# Substitutions at a VH/VL interface with acyl carrier protein

The target is acyl carrier protein from a member of the Bacillaceae, a small helical protein that carries acyl chains during fatty acid synthesis. The binder is an antibody Fv, made of a VH and a VL domain. Residues are numbered sequentially along each chain.

Target sequence: MKIAFEIVAKHISEIAHVPIDNIKKESKFQDDLGIDSLKLVNLFIQLAEVTGVEFNRFLLAEDLKTVGGIYFAITKGEDNDNN

Starting design: VH: QVQLVESGGGVVQPGRSLRLSCAASGFAFSDFVMHWVRQAPGKGLEWVALILSDGSKQYYSDSVKGRFTISRDNSKNTLYLQLKSLRPDDTAVYYCVGSGFEDFKKPIFHWGQGTLVTVSS VL: DIQMTQSPSSLSASIGDRVTITCRASRHIDKALNWYQHKPGRAPKLLIYEASKLEAGVPSRFSGSGSGTDFTFTISSLQPEDFATYYCQQLGSIRWAFGGGTKVDIK

Modelled complex:
């Protein structure tokens, strides 16, 4: 089952205290959302807890700068089976 | 310059309590997830606990759960570990460790030099 | 929890030898693995992160490889300053776990 982007965006909104309307796949954590690199481990721990996704997916994401990059890391193993 | 300095170790009898402190400087302590890691004499490294950057949630290894409490005071840039009901197998060097990310690419791990806790009759 | 099995527990080698240390994770952790050097009286020093990436300032004789569950750490030509205990650390979970360590003695 594929985790919907809107669910991930809701969790980021709650964890980072950012309005959900500001959160899009292209949103940059630092420039658009005010989330600096130092805070990423804290965000990843909380996202892993609420999504049930293995922590290493966040840690090893290819694009750590954007919400879309993290969304891709979360959904990578879920693939197109559920389109 | 980044520093983590642990203190509060010492020799105590079984069943007693200690409070360890870790003073942080040279980095944005309040942005880091903080951990305790220990090493018993002649043994390997063992993760003990972590606390989220705002102090809102804590996680413990099974070996210390219910006996140890991790906490932090971000206004003082200090991490704490309260050790209760100490046992001889809690004897170890205790390290303070911070984790974060640099430039959205590279993980950061800041380690202290450790403080020795000896629990013996 | 994810357990790490590290081998060997100790080894003796001559200066210039190639040293190989292995770690196995109890479940798949992709490349979420660090290698540390630990000398008595000092904090552990990060050498390798993400299984194979060399930390800044670490000599190129140190290397790591592997993904999934099986990981290898190599010192290509052992130097006198490499006498230490080496640990792997899994970061597949927020609950860190370390291998049992490998004590490298220079012979």
């Amino acid at each position: 089952m594929k985790i919907a982007f809107e669910i991930v965006a809701k969790h980021i909104s709650e964890i980072a205290h950012v309005p959900i309307d500001n959160i899009k796949k292209e949103s940059k954590f630092q420039d658009d959302l005010g989330i600096d690199s130092l805070k990423l481990v804290n965000l990843f721990i909380q996202l892993a807890e609420v999504t049930g996704v293995e922590f290493n997916r966040f840690l090893l994401a290819e694009d750590l700068k954007t919400v879309g990059g993290i969304y891709f890391a979360i959904t990578k193993g879920e693939d197109n089976d559920n389109n | 310059q980044v520093q983590l300095v642990e203190s509060g170790g010492g020799v105590v009898q079984p069943g007693r309590s200690l409070r360890l402190s870790c003073a942080a400087s040279g980095f944005a302590f309040s942005d880091f997830v903080m951990h305790w890691v220990r090493q018993a004499p002649g043994k390997g490294l063992e993760w003990v606990a972590l606390i989220l950057s705002d102090g809102s949630k804590q996680y413990y290894s099974d070996s210390v759960k219910g006996r140890f409490t991790i906490s932090r005071d971000n206004s003082k840039n200090t991490l704490y570990l309260q050790l209760k009901s100490l046992r001889p197998d809690d004897t170890a060097v205790y390290y303070c460790v911070g984790s974060g990310f640099e430039d959205f690419k590279k993980p950061i791990f800041h380690w202290g030099q450790g403080t020795l806790v000896t629990v013996s009759s | 929890d994810i357990q790490m099995t590290q081998s060997p527990s100790s080894l003796s080698a001559s200066i210039g030898d190639r040293v190989t240390i292995t770690c196995r994770a109890s479940r798949h952790i992709d490349k979420a693995l660090n290698w540390y050097q630990h000398k008595p009286g000092r904090a552990p020093k990060l050498l390798i992160y993400e299984a194979s990436k060399l930390e800044a300032g670490v000599p190129s004789r140190f290397s790591g490889s592997g993904s999934g569950t099986d990981f290898t750490f190599t010192i290509s030509s052992l130097q006198p300053e490499d006498f230490a205990t080496y640990y792997c650390q899994q970061l597949g979970s927020i609950r860190w776990a370390f291998g049992g360590g490998t004590k490298v003695d220079i012979k």

The starting design sits across the helices of the target and the loops beside them. VH supplies most of the contacts. At the centre, F101 and F104 of CDR-H3 pack among target residues that include L40 and L64, while CDR-H2 lies over N42, I45 and E49. VL covers the neighbouring edge, around F55, N56, L59 and L60. Structures and binding changes alike are computed predictions, and no experiment has confirmed them. Each design below is compared with the best design so far, which at first is the starting design.

## 1. VH Y59H

The first substitution replaces tyrosine with histidine at VH position 59, in CDR-H2. Predicted binding is essentially unchanged, and the starting design remains the reference. Y59 hydrogen-bonds to target E49, and H59 does the same. Both side chains are aromatic and can hydrogen-bond, which probably explains why the exchange is tolerated in the model.

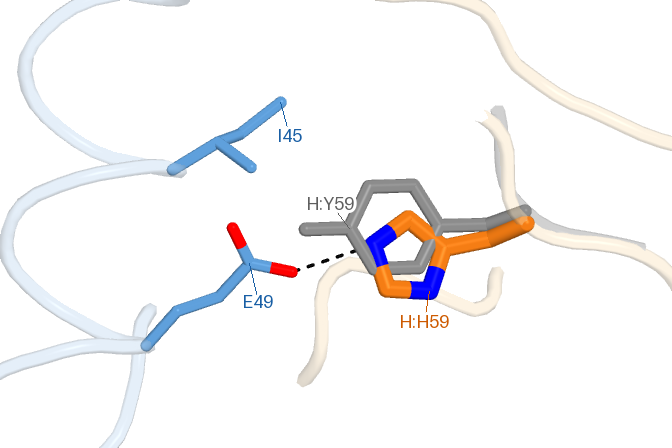
Close-up of VH Y59H with target residues I45 and E49; the old side chain is gray, the new one orange and the target blue. Dashes in these pictures mark polar contacts in a single prediction; the text goes by what most predictions agree on, which may be fewer bonds.

## 2. VH D31K

In CDR-H1, VH D31K exchanges an acidic side chain for a basic one. The modelled interaction gets stronger, and this becomes the best design so far. D31 packs on target L38 and K39 but lies close to D36, which carries the same negative charge. K31 keeps both packing contacts and adds a salt bridge with D36. Replacing repulsion with attraction is the likely source of the predicted gain.

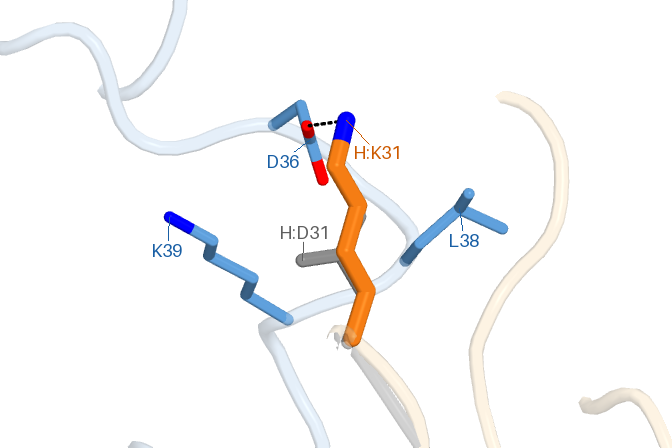
Close-up of VH D31K with target residues D36, L38 and K39.

## 3. VH F101L, VH F104H and VL I94L

Three substitutions arrive together: F101L and F104H in CDR-H3, and I94L in CDR-L3. The combination is predicted to be severely damaging and is not carried forward. F101 packs on target L40, V41, F44, L59 and L64, whereas L101 reaches only L64 and loses the backbone hydrogen bond to S37. F104 spans a patch from F29 to K65, but H104 holds no steady contact. VL L94 still packs on I45 and F55, as I94 does. A smaller side chain and a more polar one probably fill this largely hydrophobic region less well, though the design cannot apportion the loss.

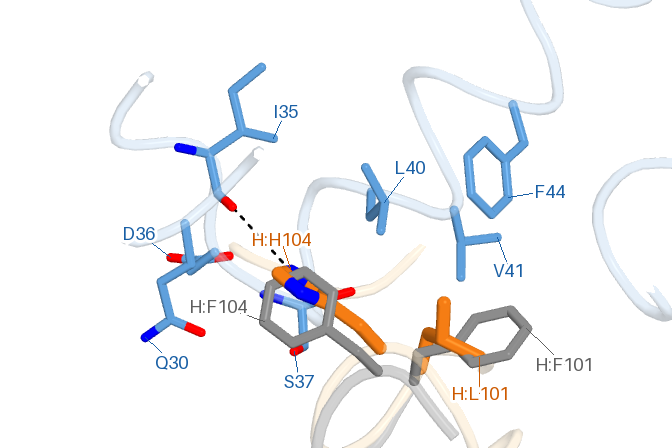
Close-up of VH F104H and VH F101L with target residues Q30, I35, D36, S37, L40, V41 and F44.

## 4. VH E102L

VH E102L puts a hydrophobic side chain in place of a charged one, between the two phenylalanines of CDR-H3. The result is a poorer predicted binder, so E102 stays. Glutamate and leucine alike make only marginal contact with target S37. The listed contacts therefore do not account for the difference.

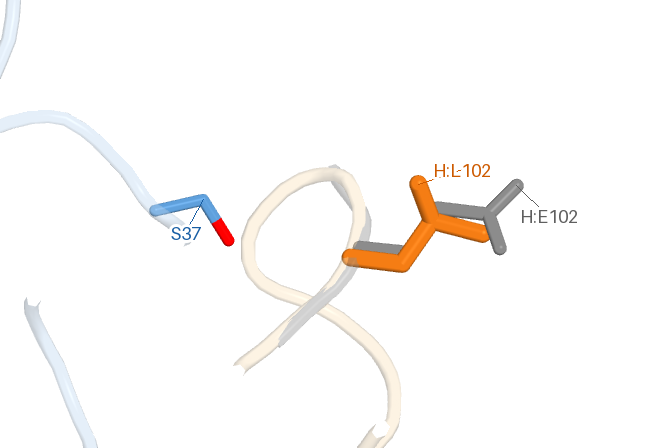
Close-up of VH E102L with target residue S37.

## 5. VH F104L

Here leucine replaces phenylalanine at VH position 104, with nothing else altered. Predicted binding is greatly reduced, and the best design so far is retained. F104 packs on target F29, Q30, D36, S37, L40, L64 and K65, and its backbone hydrogen-bonds to S37. L104 keeps only the packing on L40. The whole binder also shifts in the model, and K31 loses its salt bridge with D36. Leucine, being smaller and not aromatic, probably cannot cover the same surface.

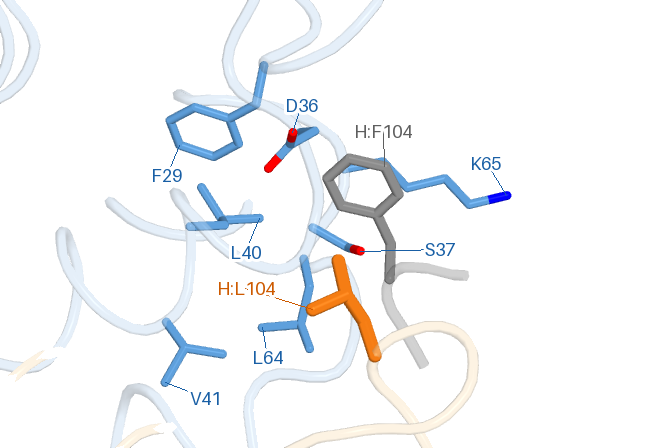
Close-up of VH F104L with target residues F29, D36, S37, L40, V41, L64 and K65.

## 6. VL S93V

VL S93V exchanges a small polar residue for a small hydrophobic one in CDR-L3. It leaves predicted binding about where it was, and the best design so far keeps S93. Either side chain only grazes target F55. The backbone hydrogen bond from VL I29 to N56 disappears, with no clear predicted penalty. A position so lightly engaged probably has little influence on the interface.

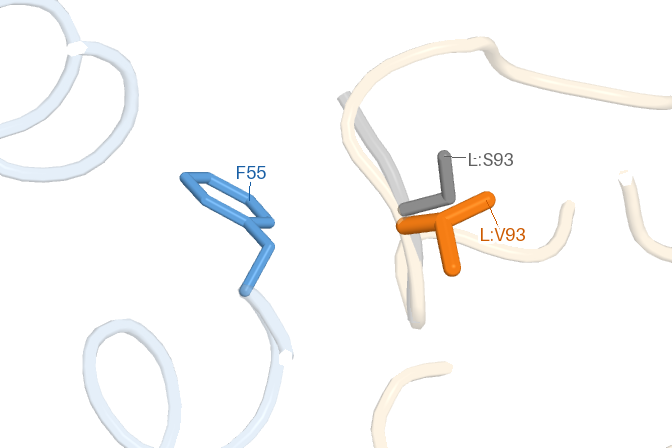
Close-up of VL S93V with target residue F55.

## 7. VH K31N, VH E102L and VH K105S

This design combines K31N in CDR-H1 with E102L and K105S in CDR-H3. It is expected to be a weaker binder, and none of the three substitutions is kept. N31 still packs on target L38 and K39 but loses both the packing and the salt bridge with D36, as expected for a side chain without charge. L102 and S105 sit as marginally against S37 and L64 as the residues they replace. Since E102L alone is already predicted to be damaging, the share due to K31N remains uncertain.

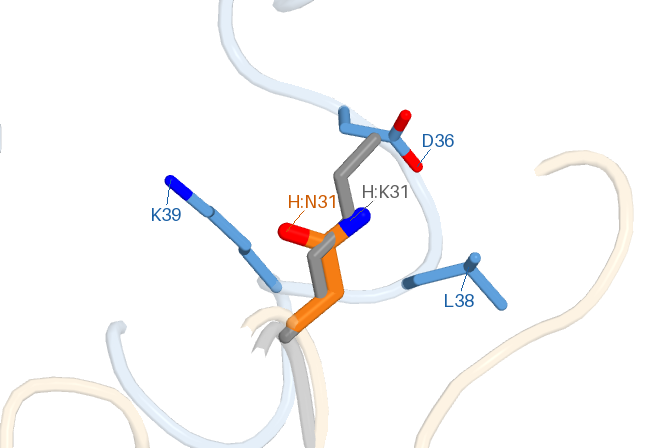
Close-up of VH K31N with target residues D36, L38 and K39.

## 8. VH F101M

VH F101M replaces an aromatic side chain with a flexible, unbranched hydrophobic one. The substitution is predicted to be advantageous, and M101 enters the best design so far. M101 keeps the backbone hydrogen bond to target S37 and the packing on L40, V41 and L64, and its backbone also pairs with that of L38. Contacts with F44 and L59 are lost. A flexible side chain may settle more easily here, but the contacts alone do not make the gain obvious.

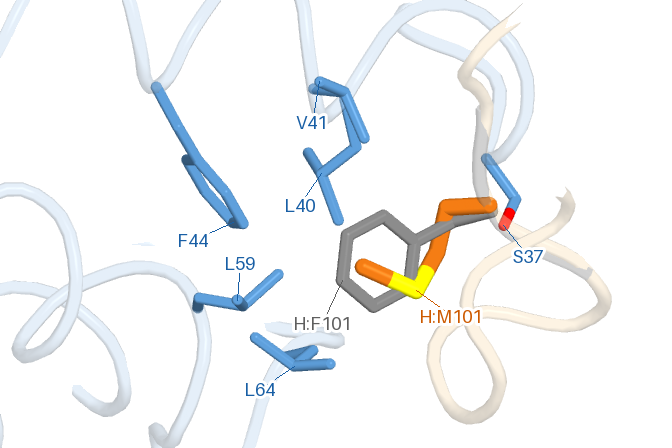
Close-up of VH F101M with target residues S37, L40, V41, F44, L59 and L64.

## 9. VH F32L, VH M101L and VH P107F

Three VH substitutions are made at once: F32L in CDR-H1, and M101L and P107F in CDR-H3. The modelled interaction becomes much weaker, and the best design so far stands. L32 still packs on target L38. L101 keeps its backbone hydrogen bonds and its packing on L40 and L64 but loses V41. F107, where proline has no steady contact, now packs on V41, F44, F55 and L59. Added hydrophobic contact evidently does not guarantee a better prediction; the bulk of F107 may disturb its surroundings, but no single substitution can be blamed.

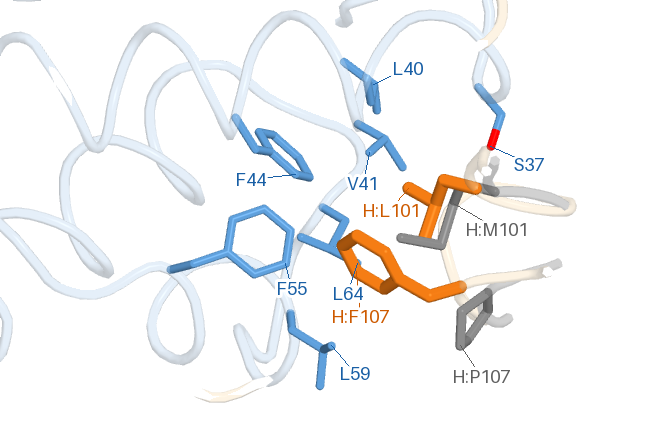
Close-up of VH M101L and VH P107F with target residues S37, L40, V41, F44, F55, L59 and L64.

## 10. VL L91I

VL L91I swaps one aliphatic residue for another in CDR-L3. Predicted binding does not change appreciably, and L91 is retained. Both residues pack on target L59, consistent with their equal size and similar hydrophobicity. Elsewhere, VH K57 and Y59 gain polar contacts with E49, while VL I29 loses its backbone hydrogen bond to N56.

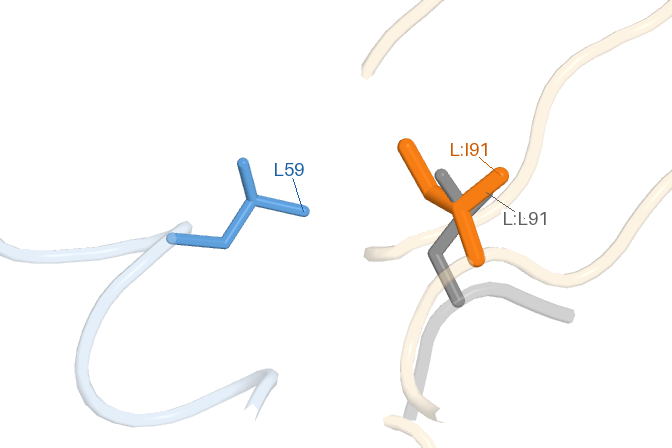
Close-up of VL L91I with target residue L59.

## 11. VH F32Y, VH S99F and VH G100S

The next design joins F32Y in CDR-H1 to S99F and G100S in CDR-H3. Predicted binding is improved, and all three substitutions are carried forward. Y32 packs on target L38 just as F32 does. S99 has only a marginal contact with V41, whereas F99 packs on both V41 and F55. The side chain of S100 hydrogen-bonds to the backbone of L38, which glycine, having no side chain, cannot do. These new contacts plausibly contribute, but the three effects are not separated.

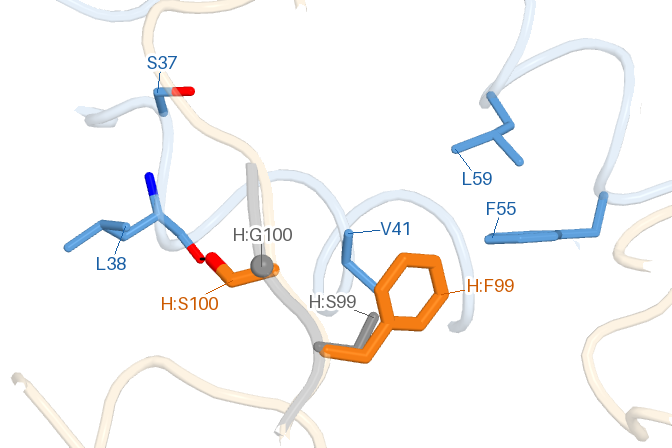
Close-up of VH S99F and VH G100S with target residues S37, L38, V41, F55 and L59.

## 12. VH Y32L

VH Y32L removes the aromatic ring from position 32. This yields a poorer predicted binder, and Y32 remains in place. Y32 packs on target L38, while L32 has no steady contact. S100 now packs on L38 but gives up its hydrogen bond to that residue's backbone, and M101 loses L64. The smaller leucine probably fails to support this corner of the interface.

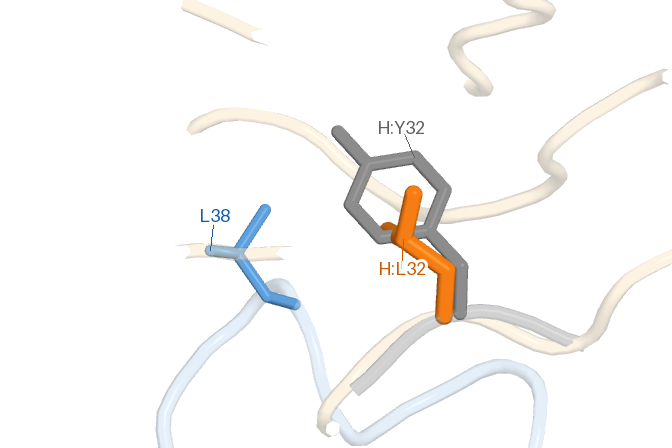
Close-up of VH Y32L with target residue L38.

## 13. VH Y32R

At the same position, VH Y32R introduces a long, positively charged side chain. Predicted binding is again reduced, and the best design so far is unchanged. R32 does pack on target L38, yet S100 loses its hydrogen bond to the L38 backbone and M101 loses L64. A charged group is probably a poor substitute for an aromatic ring beside a leucine.

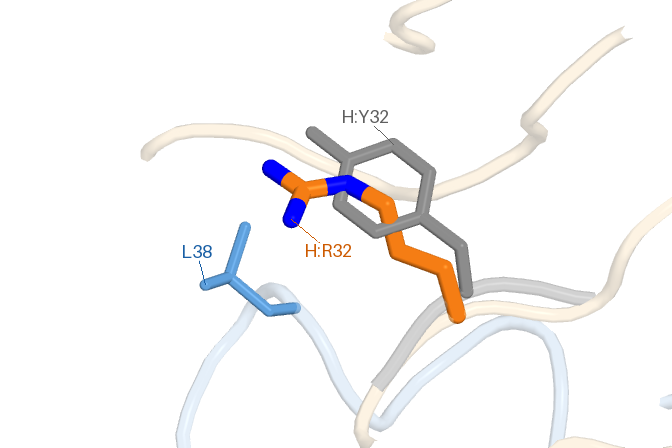
Close-up of VH Y32R with target residue L38.

## 14. VH L52Y

VH L52Y places a larger, partly polar side chain in CDR-H2. It is predicted to be strongly damaging, so L52 is kept. L52 packs on target I45 and Q46; Y52 keeps I45, loses Q46 and gains a hydrogen bond to E49. Around it, V33 no longer packs on N42, the backbone of S53 loses its hydrogen bond to N42, and K31 loses its packing on D36. The added bulk probably displaces these neighbours, at a cost that one new hydrogen bond does not cover.

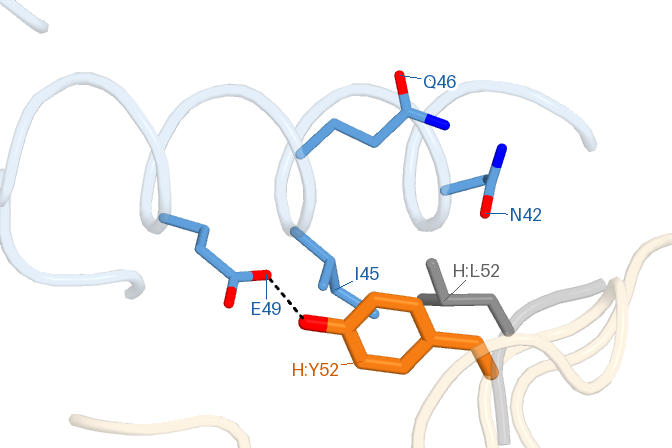
Close-up of VH L52Y with target residues N42, I45, Q46 and E49.

## 15. VH A28P, VH S53R and VL D30F

This design carries A28P in CDR-H1, S53R in CDR-H2 and D30F in CDR-L1. It is expected to be a far weaker binder, and all three substitutions are dropped. P28 loses a marginal contact with target L38. R53 keeps the backbone hydrogen bond to N42 but not the one made by the serine side chain, and it packs on K39. VL F30 leaves L60 for N56 and R57. Like charges on R53 and K39 are a plausible liability, although the individual contributions cannot be separated.

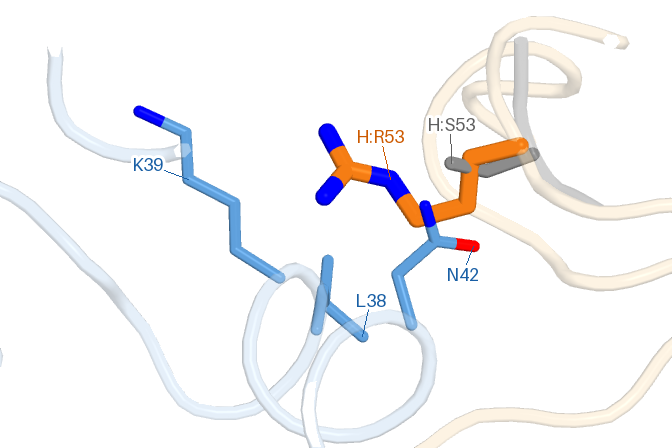
Close-up of VH S53R with target residues L38, K39 and N42.

## 16. VH Y59I, VL L91I and VL S93N

The last design combines Y59I in CDR-H2 with L91I and S93N in CDR-L3. The modelled interaction gets weaker, and the best design so far is not replaced. Y59 packs on target E49 and hydrogen-bonds to it, but I59 makes no steady contact. I91 still packs on L59, and N93 merely grazes F55, as S93 does. The loss of a polar partner for E49 is the likeliest reason, though Y59I is not tested alone.

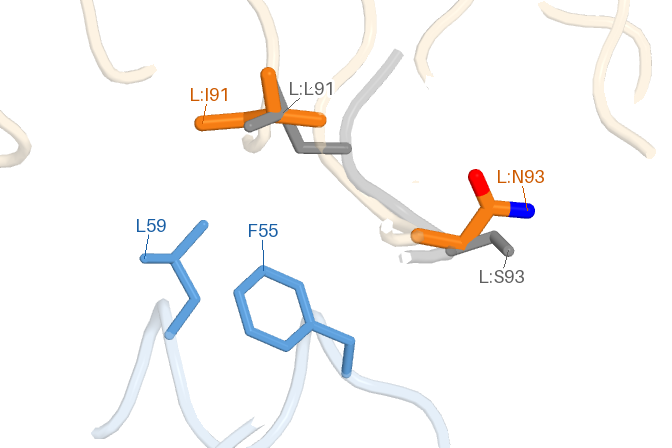
Close-up of VL L91I and VL S93N with target residues F55 and L59.

## The final design and its lessons

The best design overall is the one formed in section 11. It differs from the start by D31K, F32Y, S99F, G100S and F101M, all in VH, and is predicted to bind far better than the starting design.

Final design: VH: QVQLVESGGGVVQPGRSLRLSCAASGFAFSKYVMHWVRQAPGKGLEWVALILSDGSKQYYSDSVKGRFTISRDNSKNTLYLQLKSLRPDDTAVYYCVGFSMEDFKKPIFHWGQGTLVTVSS VL: DIQMTQSPSSLSASIGDRVTITCRASRHIDKALNWYQHKPGRAPKLLIYEASKLEAGVPSRFSGSGSGTDFTFTISSLQPEDFATYYCQQLGSIRWAFGGGTKVDIK

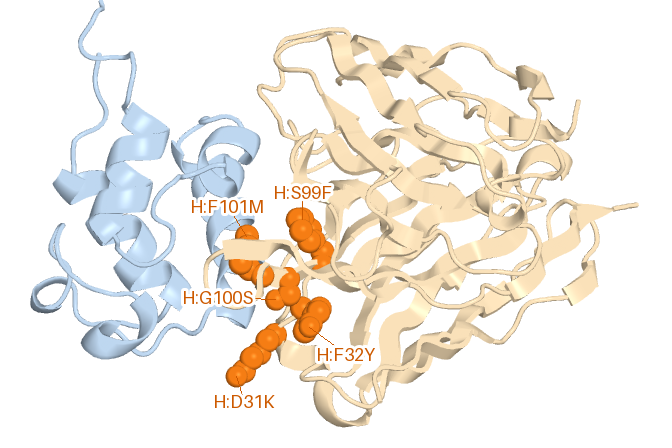
The whole final complex, with the target pale blue, the binder pale orange and the side chains that differ from the start shown as orange spheres.

For this target, the predictions favor a VH-centred interface. Position 104 wants phenylalanine: leucine alone is strongly damaging, and histidine appears only in a failing combination. Position 101 favors methionine over phenylalanine, while leucine there occurs only in combinations that fare much worse. Position 31, beside target D36, favors lysine over aspartate. Position 32 favors an aromatic residue against L38; tyrosine outperforms leucine and arginine, but is never compared with phenylalanine in isolation. F99 and S100 are favored as part of a group.

In CDR-H2, L52 should stay aliphatic rather than become tyrosine, S53 is best left small, with some doubt, and position 59 accepts tyrosine or histidine facing E49. E102 is worth keeping even though its contacts do not show why. In VL, position 91 tolerates leucine or isoleucine against L59, and position 93 tolerates serine or valine.

What to avoid, on these predictions, is negative charge near D36, shrinking F104, and extra bulk at position 52. Positive charge near K39 and new bulk at position 107 are also suspect, but only from combined substitutions. A new contact is not in itself a sign of stronger predicted binding.